User: The target is a bacterial thioredoxin, a thiol reductase. Which site on it is my nanobody modelled against?

Target sequence: MIYYPEDNIQQIGEFISANNDNKLVVCLCADWCNNCNDWKNPLIALSEKYPNDFFIWMDIERHSDMVSEVDLDTLPVLLVQKNNDIIFLGAVVPRVNTIIPLLETKHSVMRAYDPGIKQFLLDDYFNSLSISFAINR

Starting nanobody: QLQLVESGGGLVQAGGSMRLSCAASGSISGYVMGWHRQAPGKQRELVAAIFLRIESYDDSVKGRFTISRDNTKNTVYLQMNSLKVEDTAVYYCARRDKTRYDENTYWGQGTQVTVSS

Here is the predicted structure of the unmutated complex.
Amino acid sequence: MIYYPEDNIQQIGEFISANNDNKLVVCLCADWCNNCNDWKNPLIALSEKYPNDFFIWMDIERHSDMVSEVDLDTLPVLLVQKNNDIIFLGAVVPRVNTIIPLLETKHSVMRAYDPGIKQFLLDDYFNSLSISFAINR
Amino acid sequence: QLQLVESGGGLVQAGGSMRLSCAASGSISGYVMGWHRQAPGKQRELVAAIFLRIESYDDSVKGRFTISRDNTKNTVYLQMNSLKVEDTAVYYCARRDKTRYDENTYWGQGTQVTVSS
Repeated sequence: MIYYPEDNIQQIGEFISANNDNKLVVCLCADWCNNCNDWKNPLIALSEKYPNDFFIWMDIERHSDMVSEVDLDTLPVLLVQKNNDIIFLGAVVPRVNTIIPLLETKHSVMRAYDPGIKQFLLDDYFNSLSISFAINR
Repeated sequence: QLQLVESGGGLVQAGGSMRLSCAASGSISGYVMGWHRQAPGKQRELVAAIFLRIESYDDSVKGRFTISRDNTKNTVYLQMNSLKVEDTAVYYCARRDKTRYDENTYWGQGTQVTVSS
């Protein structure tokens, strides 16, 4: 299953808060980009083969605040992260065979910089809880 | 209210070049700017888009057209090289305002490009 920050903030926040060893897989894309449009269905199908990992489709226009530290010269961009270990951050070709090894990697050989996306998603989740409590209470 | 004004269209021979400009009455920084075209009897189609440093092109124009912008002048450009008769259309500048929950598109009036053989 693939999740969207604009629709699924609770599910995303709960996955991140569980602090497990499963992978956060974030695809950074735009709906006007042909490579992105070709990539979405293959990525959804891949997410069904890795049900313990959490797959996010992040529209870079809607969430431009969350991606300010990412090099977006070429789309799609993929983030694969386990806890605080950035296994991969970079542009990818839209083929599942190129990312399967990243999903099966336990540890990065070389540490990539942390773009802060996980923290933005977590902050967004906690902010949504505060607003929800104010409205309901 | 945002206004977009295209210029630079006209008549050009096949194989020639032309540069379109789009002057915006407001900021273009942080928005998707795009060029669309509509040939007679056809649907309007996206030709090129630019967001931050990302450029995207329709396959029919890759390698021939280049989108660029100057954020300080609030202006977007389309450099069209190796023009074909099939490129004949009205070209529209667009700004896409896409937020977390909503989206809107602002359009210019269009500029005619005619490619003669």

Model: The site is mostly loops, centred on target Trp32, which lies against binder Val32, Leu46, Ala49, Phe51, Ile54 and Ser56. Nearby, the binder's CDR3 meets a charged patch that includes target Asp31, Asp59, Glu61 and Arg62. Numbering is sequential along each chain, with no antibody scheme. All structures and binding outcomes here are computed, not measured. Each step alters the reference, meaning the best design so far.

User: What does Arg96→Gly + Arg100→Ser do to the strength of the complex?

Model: It is predicted to weaken it greatly. In the reference, Arg96 forms a salt bridge with target Asp31, while Arg100 pairs with target Asp65 and Asp124 and hydrogen-bonds to His63. The variant cannot be placed reliably, but losing two positive charges against an acidic surface is a likely cause.

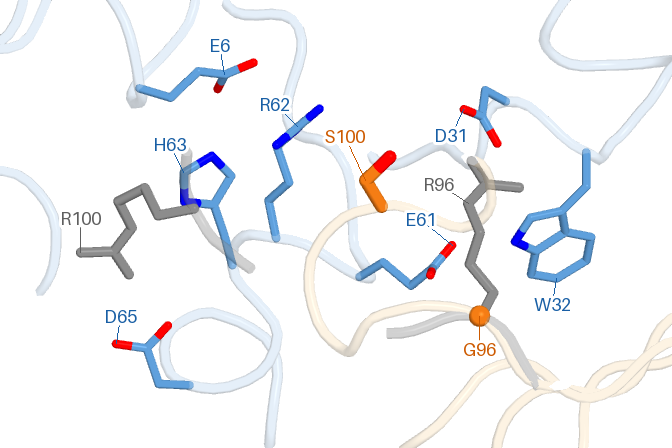
Arg96→Gly + Arg100→Ser laid onto the reference pose near target Asp31, His63 and Asp65, with old side chains gray, new ones orange and target residues blue. Throughout, dashed lines are the polar contacts of just the one model drawn; the text counts only contacts that most of the models share.

User: Would Lys98→Asp + Arg100→Tyr disrupt binding to the target?

Model: Yes, predicted binding is severely disrupted. Lys98 pairs with target Asp31 and Asp59, which would probably repel an aspartate, and tyrosine cannot replace the salt bridges of Arg100. With no dependable structure for the variant, this remains an inference.

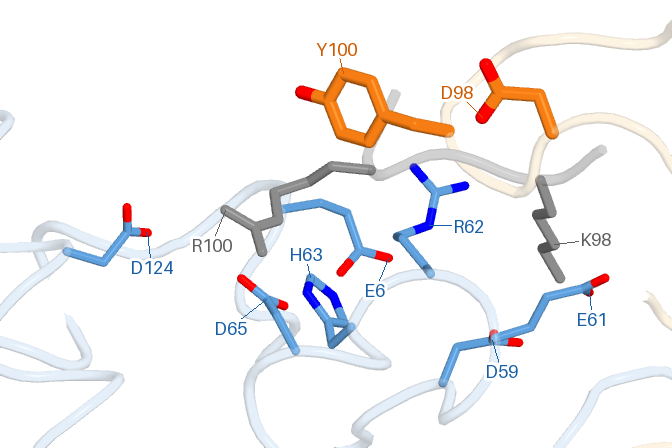
Lys98→Asp + Arg100→Tyr, with target Asp59, Arg62, Asp65 and Asp124.

User: Consider Ile54→Val. Does it raise, lower, or preserve binding?

Model: It lowers predicted binding. Ile54 in CDR2 nestles among target Trp32, Leu72, Asp73 and Leu75. Valine's contacts are uncertain, but with one carbon fewer it probably fills this largely hydrophobic spot less well.

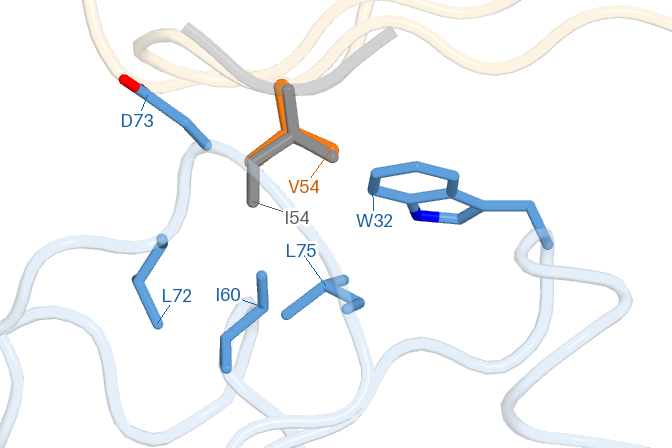
Ile54→Val, with target Trp32, Leu72, Asp73 and Leu75.

User: How does Arg96→Asn + Tyr101→Glu affect the strength of the complex?

Model: The modelled complex is much weaker, with no clear arrangement. Neutral asparagine cannot keep the salt bridge to target Asp31. Tyr101, also in CDR3, rests against target Glu6, so glutamate there could bring like charges together. Either change may be responsible.

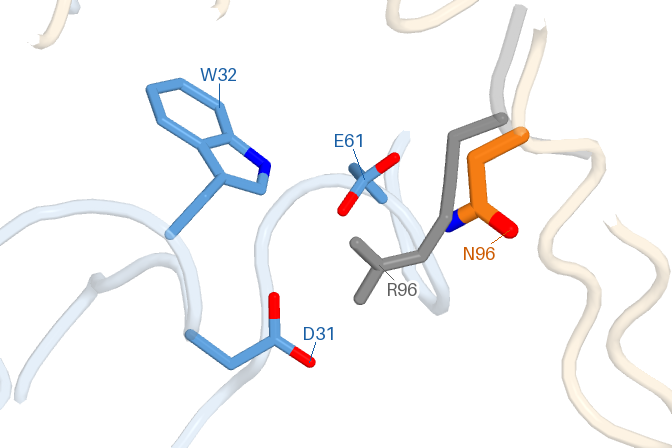
Arg96→Asn, with target Asp31, Trp32 and Glu61.

User: Would Ser56→Asp + Asp102→Gly disrupt binding?

Model: Yes, binding is predicted to fall. Ser56 in CDR2 touches target Trp32 and hydrogen-bonds to its backbone, whereas Asp102 in CDR3 only grazes target Arg62. The new contacts are unresolved. Disturbing that hydrogen bond or loosening CDR3 with glycine could each contribute.

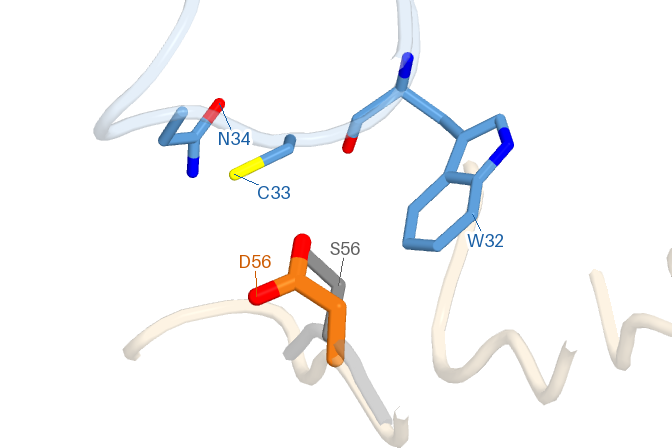
Ser56→Asp, with target Trp32, Cys33 and Asn34.

User: Take Ser56→Met. Is binding raised, lowered, or preserved?

Model: Lowered, in the prediction, so the starting design is still the reference. No trustworthy placement emerges, but a long, nonpolar methionine presumably gives up serine's hydrogen bond to target Trp32 and may crowd that loop.

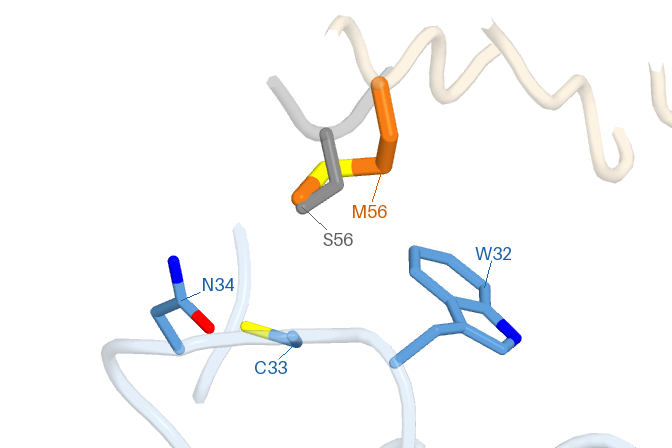
Ser56→Met, with target Trp32, Cys33 and Asn34.

User: What does Leu52→Arg + Arg53→Lys do to the strength of the complex?

Model: It is predicted to strengthen it, and both CDR2 changes enter the reference. Leu52 only brushes target Leu72, while Arg52 reaches lightly toward target Val67, Ser68 and Val70 as well. Lys53 keeps just a faint contact with target Asp73, where arginine has a salt bridge. The longer reach of Arg52 may help, but these contacts do not clearly explain the gain.

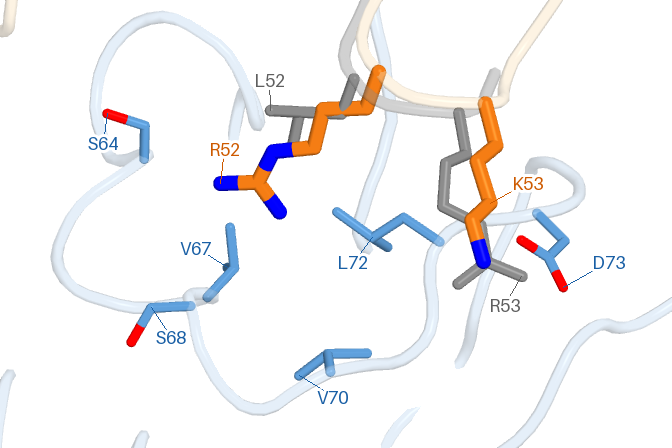
Leu52→Arg + Arg53→Lys, with target Val67, Ser68, Val70, Leu72 and Asp73.

User: Would Ser56→Tyr + Arg100→Asn interfere with binding?

Model: Yes, computed binding drops sharply, and the variant has no settled position. Tyrosine may be too bulky for serine's place beside target Trp32. Asparagine lacks both the length and the charge with which Arg100 engages target Asp65 and Asp124.

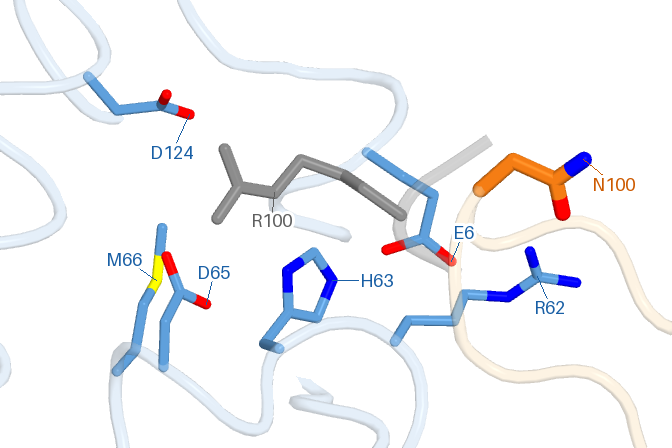
Arg100→Asn laid onto the reference pose, with target Arg62, His63, Asp65 and Asp124.

User: Consider Phe51→Ile + Tyr57→Glu + Thr99→Glu. Does it raise, lower, or preserve binding?

Model: It lowers predicted binding greatly. Phe51 in CDR2 sets its ring against target Trp32 and Ile60. Binder Tyr57 and Thr99 use their backbones to hydrogen-bond to target Asn34 and Arg62, respectively. The variant's geometry is unclear, so losing the ring and adding two acids near an acidic target are both plausible causes.

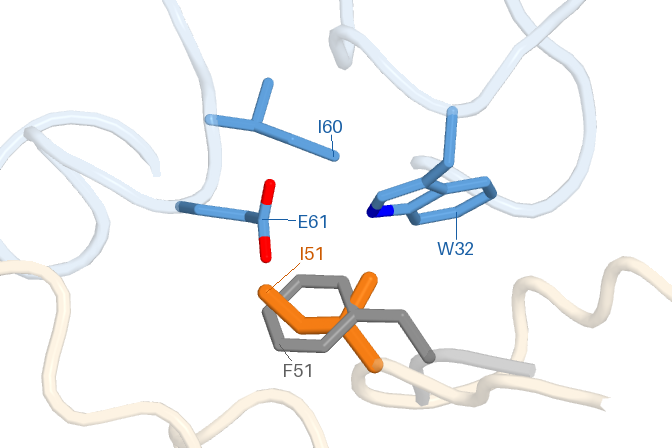
Phe51→Ile, with target Trp32, Ile60 and Glu61.

User: What does Val32→Ala + Ser56→Asp + Asn104→Trp do to the strength of the complex?

Model: It strengthens the modelled complex, and all three changes join the reference. In CDR1, Ala32 keeps valine's contact with target Trp32 but not with Glu61. Asp56 lies against target Trp32 and Cys33, hydrogen-bonding to the backbone of Asn34 instead of Trp32. In CDR3, Trp104 reaches target Trp32, where asparagine has no lasting contact.

Binder Phe51 also gains contact with target Glu61, and binder Tyr101 with target Arg62, while binder Lys98 loses both salt bridges and its contact with target Glu61. Fuller enclosure of target Trp32 may explain the gain, but no single change can be credited. Ser56→Asp also appears in an earlier, weaker variant, so the accompanying changes seem to matter.

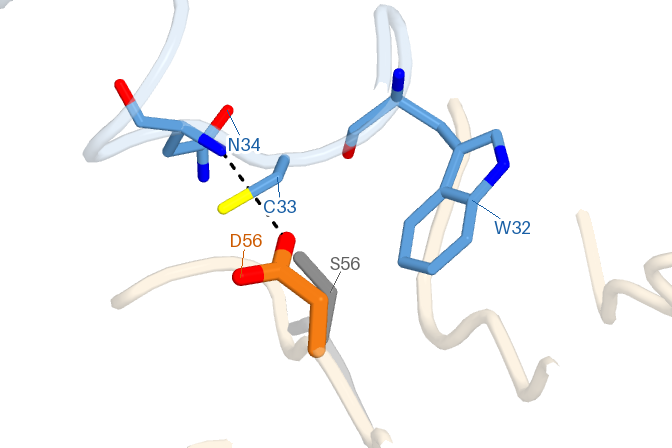
Ser56→Asp, with target Trp32, Cys33 and Asn34.

User: Would Arg52→Leu + Asp102→Thr disrupt binding?

Model: No, predicted binding looks undisturbed, and the reference stays as it is. Arg52 now hydrogen-bonds to the backbones of target Val67 and Val70, whereas leucine makes no consistent contact. Binder position 102 skims target Asp31 either way, and binder Ala32 picks up target Glu61. The hydrogen bonds of Arg52 thus seem dispensable here.

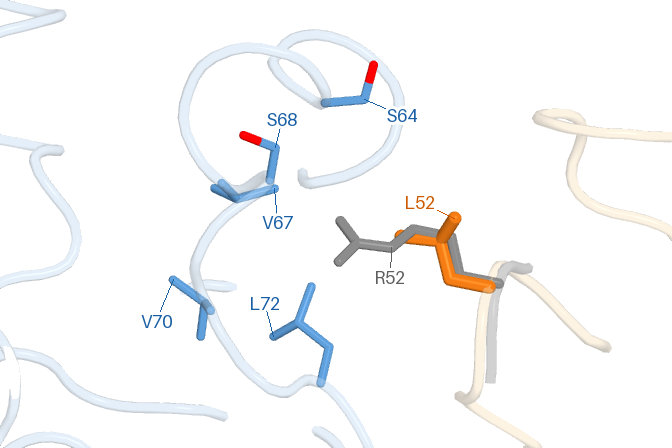
Arg52→Leu, with target Val67, Ser68, Val70 and Leu72.

User: Take Asp56→Asn. Does it raise, lower, or preserve binding?

Model: It preserves predicted binding, and the reference keeps Asp56. Asparagine retains the hydrogen bond to the backbone of target Asn34, adds one to that of Trp32, and loses the Cys33 contact. Compact size and hydrogen bonding appear to matter more here than charge.

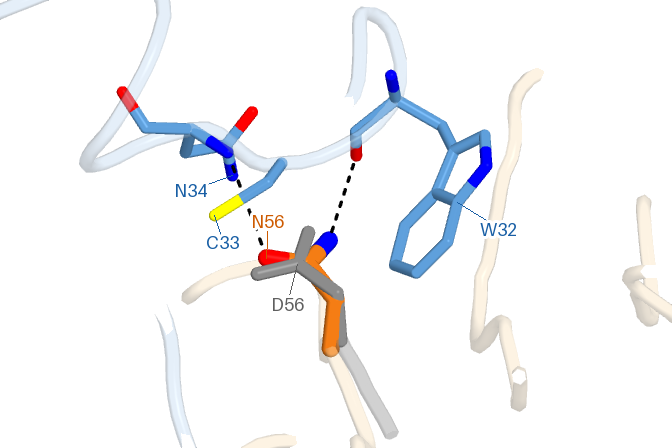
Asp56→Asn, with target Trp32, Cys33 and Asn34.

User: How does Ile54→Val + Arg96→Asn affect the strength of the complex?

Model: It is expected to weaken it greatly. Arg96 now bridges to both target Asp31 and Glu61, which asparagine cannot do. Valine again trims the side chain beside target Trp32 and Leu75, a change already unfavorable alone. Both may contribute, though the variant cannot be positioned with confidence.

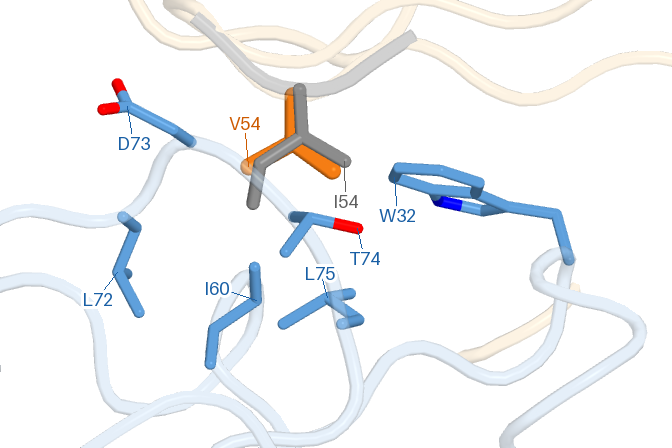
Ile54→Val laid onto the reference pose, with target Trp32, Leu72, Asp73 and Leu75.

User: Would Thr105→Asp disrupt binding?

Model: No, it enhances predicted binding and is carried into the reference. Neither residue at this CDR3 position stays in contact with the target, so the effect looks indirect. Binder Lys98 regains its salt bridge to target Asp31, binder Arg52 settles against target Leu72, and binder Ala32 shifts from target Trp32 to Glu61. Meanwhile, binder Tyr101 and Trp104 let go of target Arg62 and Trp32, respectively. The loop may rearrange, but these mixed shifts leave the cause uncertain.

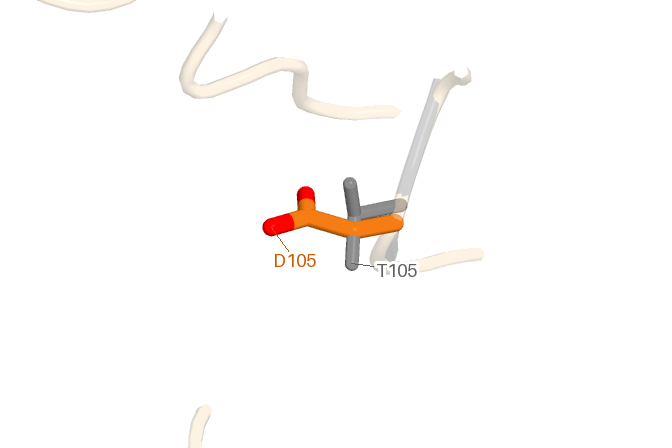
Thr105→Asp, with the old binder laid onto the new pose and no target residue near enough to draw.

User: Consider Asp56→Ile + Lys98→Trp. Does it raise, lower, or preserve binding?

Model: It lowers computed binding steeply, leaving no reliable structure. Isoleucine's side chain cannot hydrogen-bond to target Asn34 as aspartate does. Tryptophan puts a large neutral ring where Lys98 pairs with target Asp31 and Asp59. Either loss could account for the result.

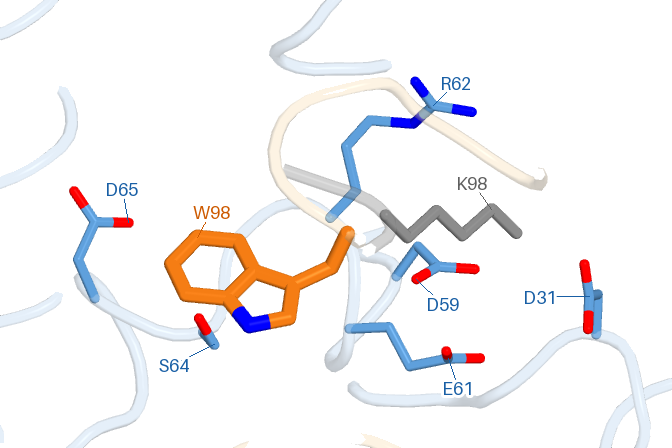
Lys98→Trp laid onto the reference pose, with target Asp31, Asp59, Glu61 and Arg62.

User: What does Ile54→Leu + Glu55→Met + Arg96→Lys do to the strength of the complex?

Model: It is predicted to weaken it greatly. Leucine branches differently from isoleucine and may fit poorly among target Trp32, Leu72 and Leu75. Lysine keeps the charge of Arg96 but may not span target Asp31 and Glu61 as the broad guanidinium group does. Binder Glu55 hardly meets target Trp32. The new contacts are unknown, and the three effects cannot be separated.

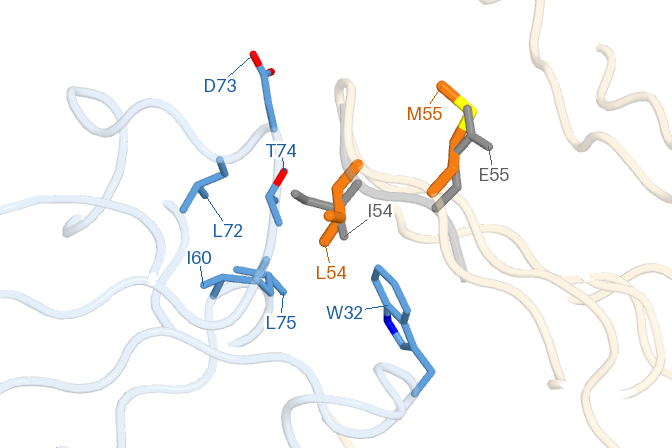
Ile54→Leu + Glu55→Met, with target Trp32, Leu72, Asp73 and Leu75.

User: Which design comes out best overall?

Model: The one carrying Val32→Ala + Leu52→Arg + Arg53→Lys + Ser56→Asp + Asn104→Trp + Thr105→Asp. Its predicted binding is far better than the starting design's, with moderate confidence in the modelled interface.

Final nanobody: QLQLVESGGGLVQAGGSMRLSCAASGSISGYAMGWHRQAPGKQRELVAAIFRKIEDYDDSVKGRFTISRDNTKNTVYLQMNSLKVEDTAVYYCARRDKTRYDEWDYWGQGTQVTVSS

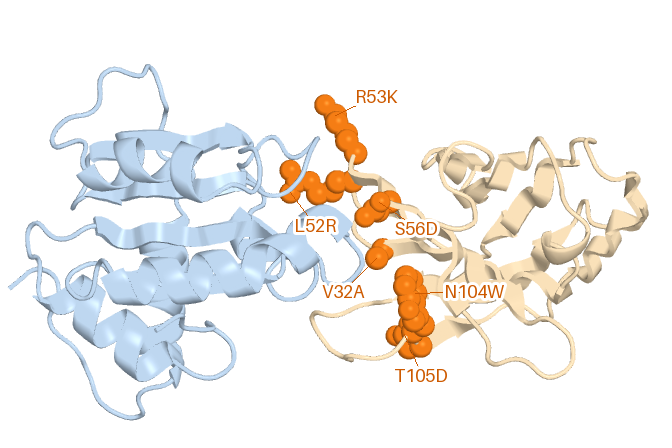
The whole final complex, with the target pale blue, the binder pale orange and side chains that differ from the start as orange spheres.

User: What does this target want from a binder?

Model: The predictions favor a hydrophobic cradle for target Trp32, built from binder Leu46, Ala49, Phe51 and Ile54. The evidence is clearest for Ile54, where even valine is unfavorable. At binder position 56 they favor a compact polar residue, such as aspartate or asparagine, that can hydrogen-bond to the target backbone.

They also favor positive side chains facing the acidic patch: binder Arg96 against target Asp31 and Glu61, and binder Lys98 against target Asp31 and Asp59. That support comes only from combined changes, as does the case for binder Arg100, which is not among the final design's main contacts. Binder position 52 seems more tolerant, and Asp105 helps without touching the target.

The predictions argue against reshaping Ile54, putting a large or nonpolar side chain at binder position 56, and making combinations that remove the Phe51 ring or strip positive charge from CDR3.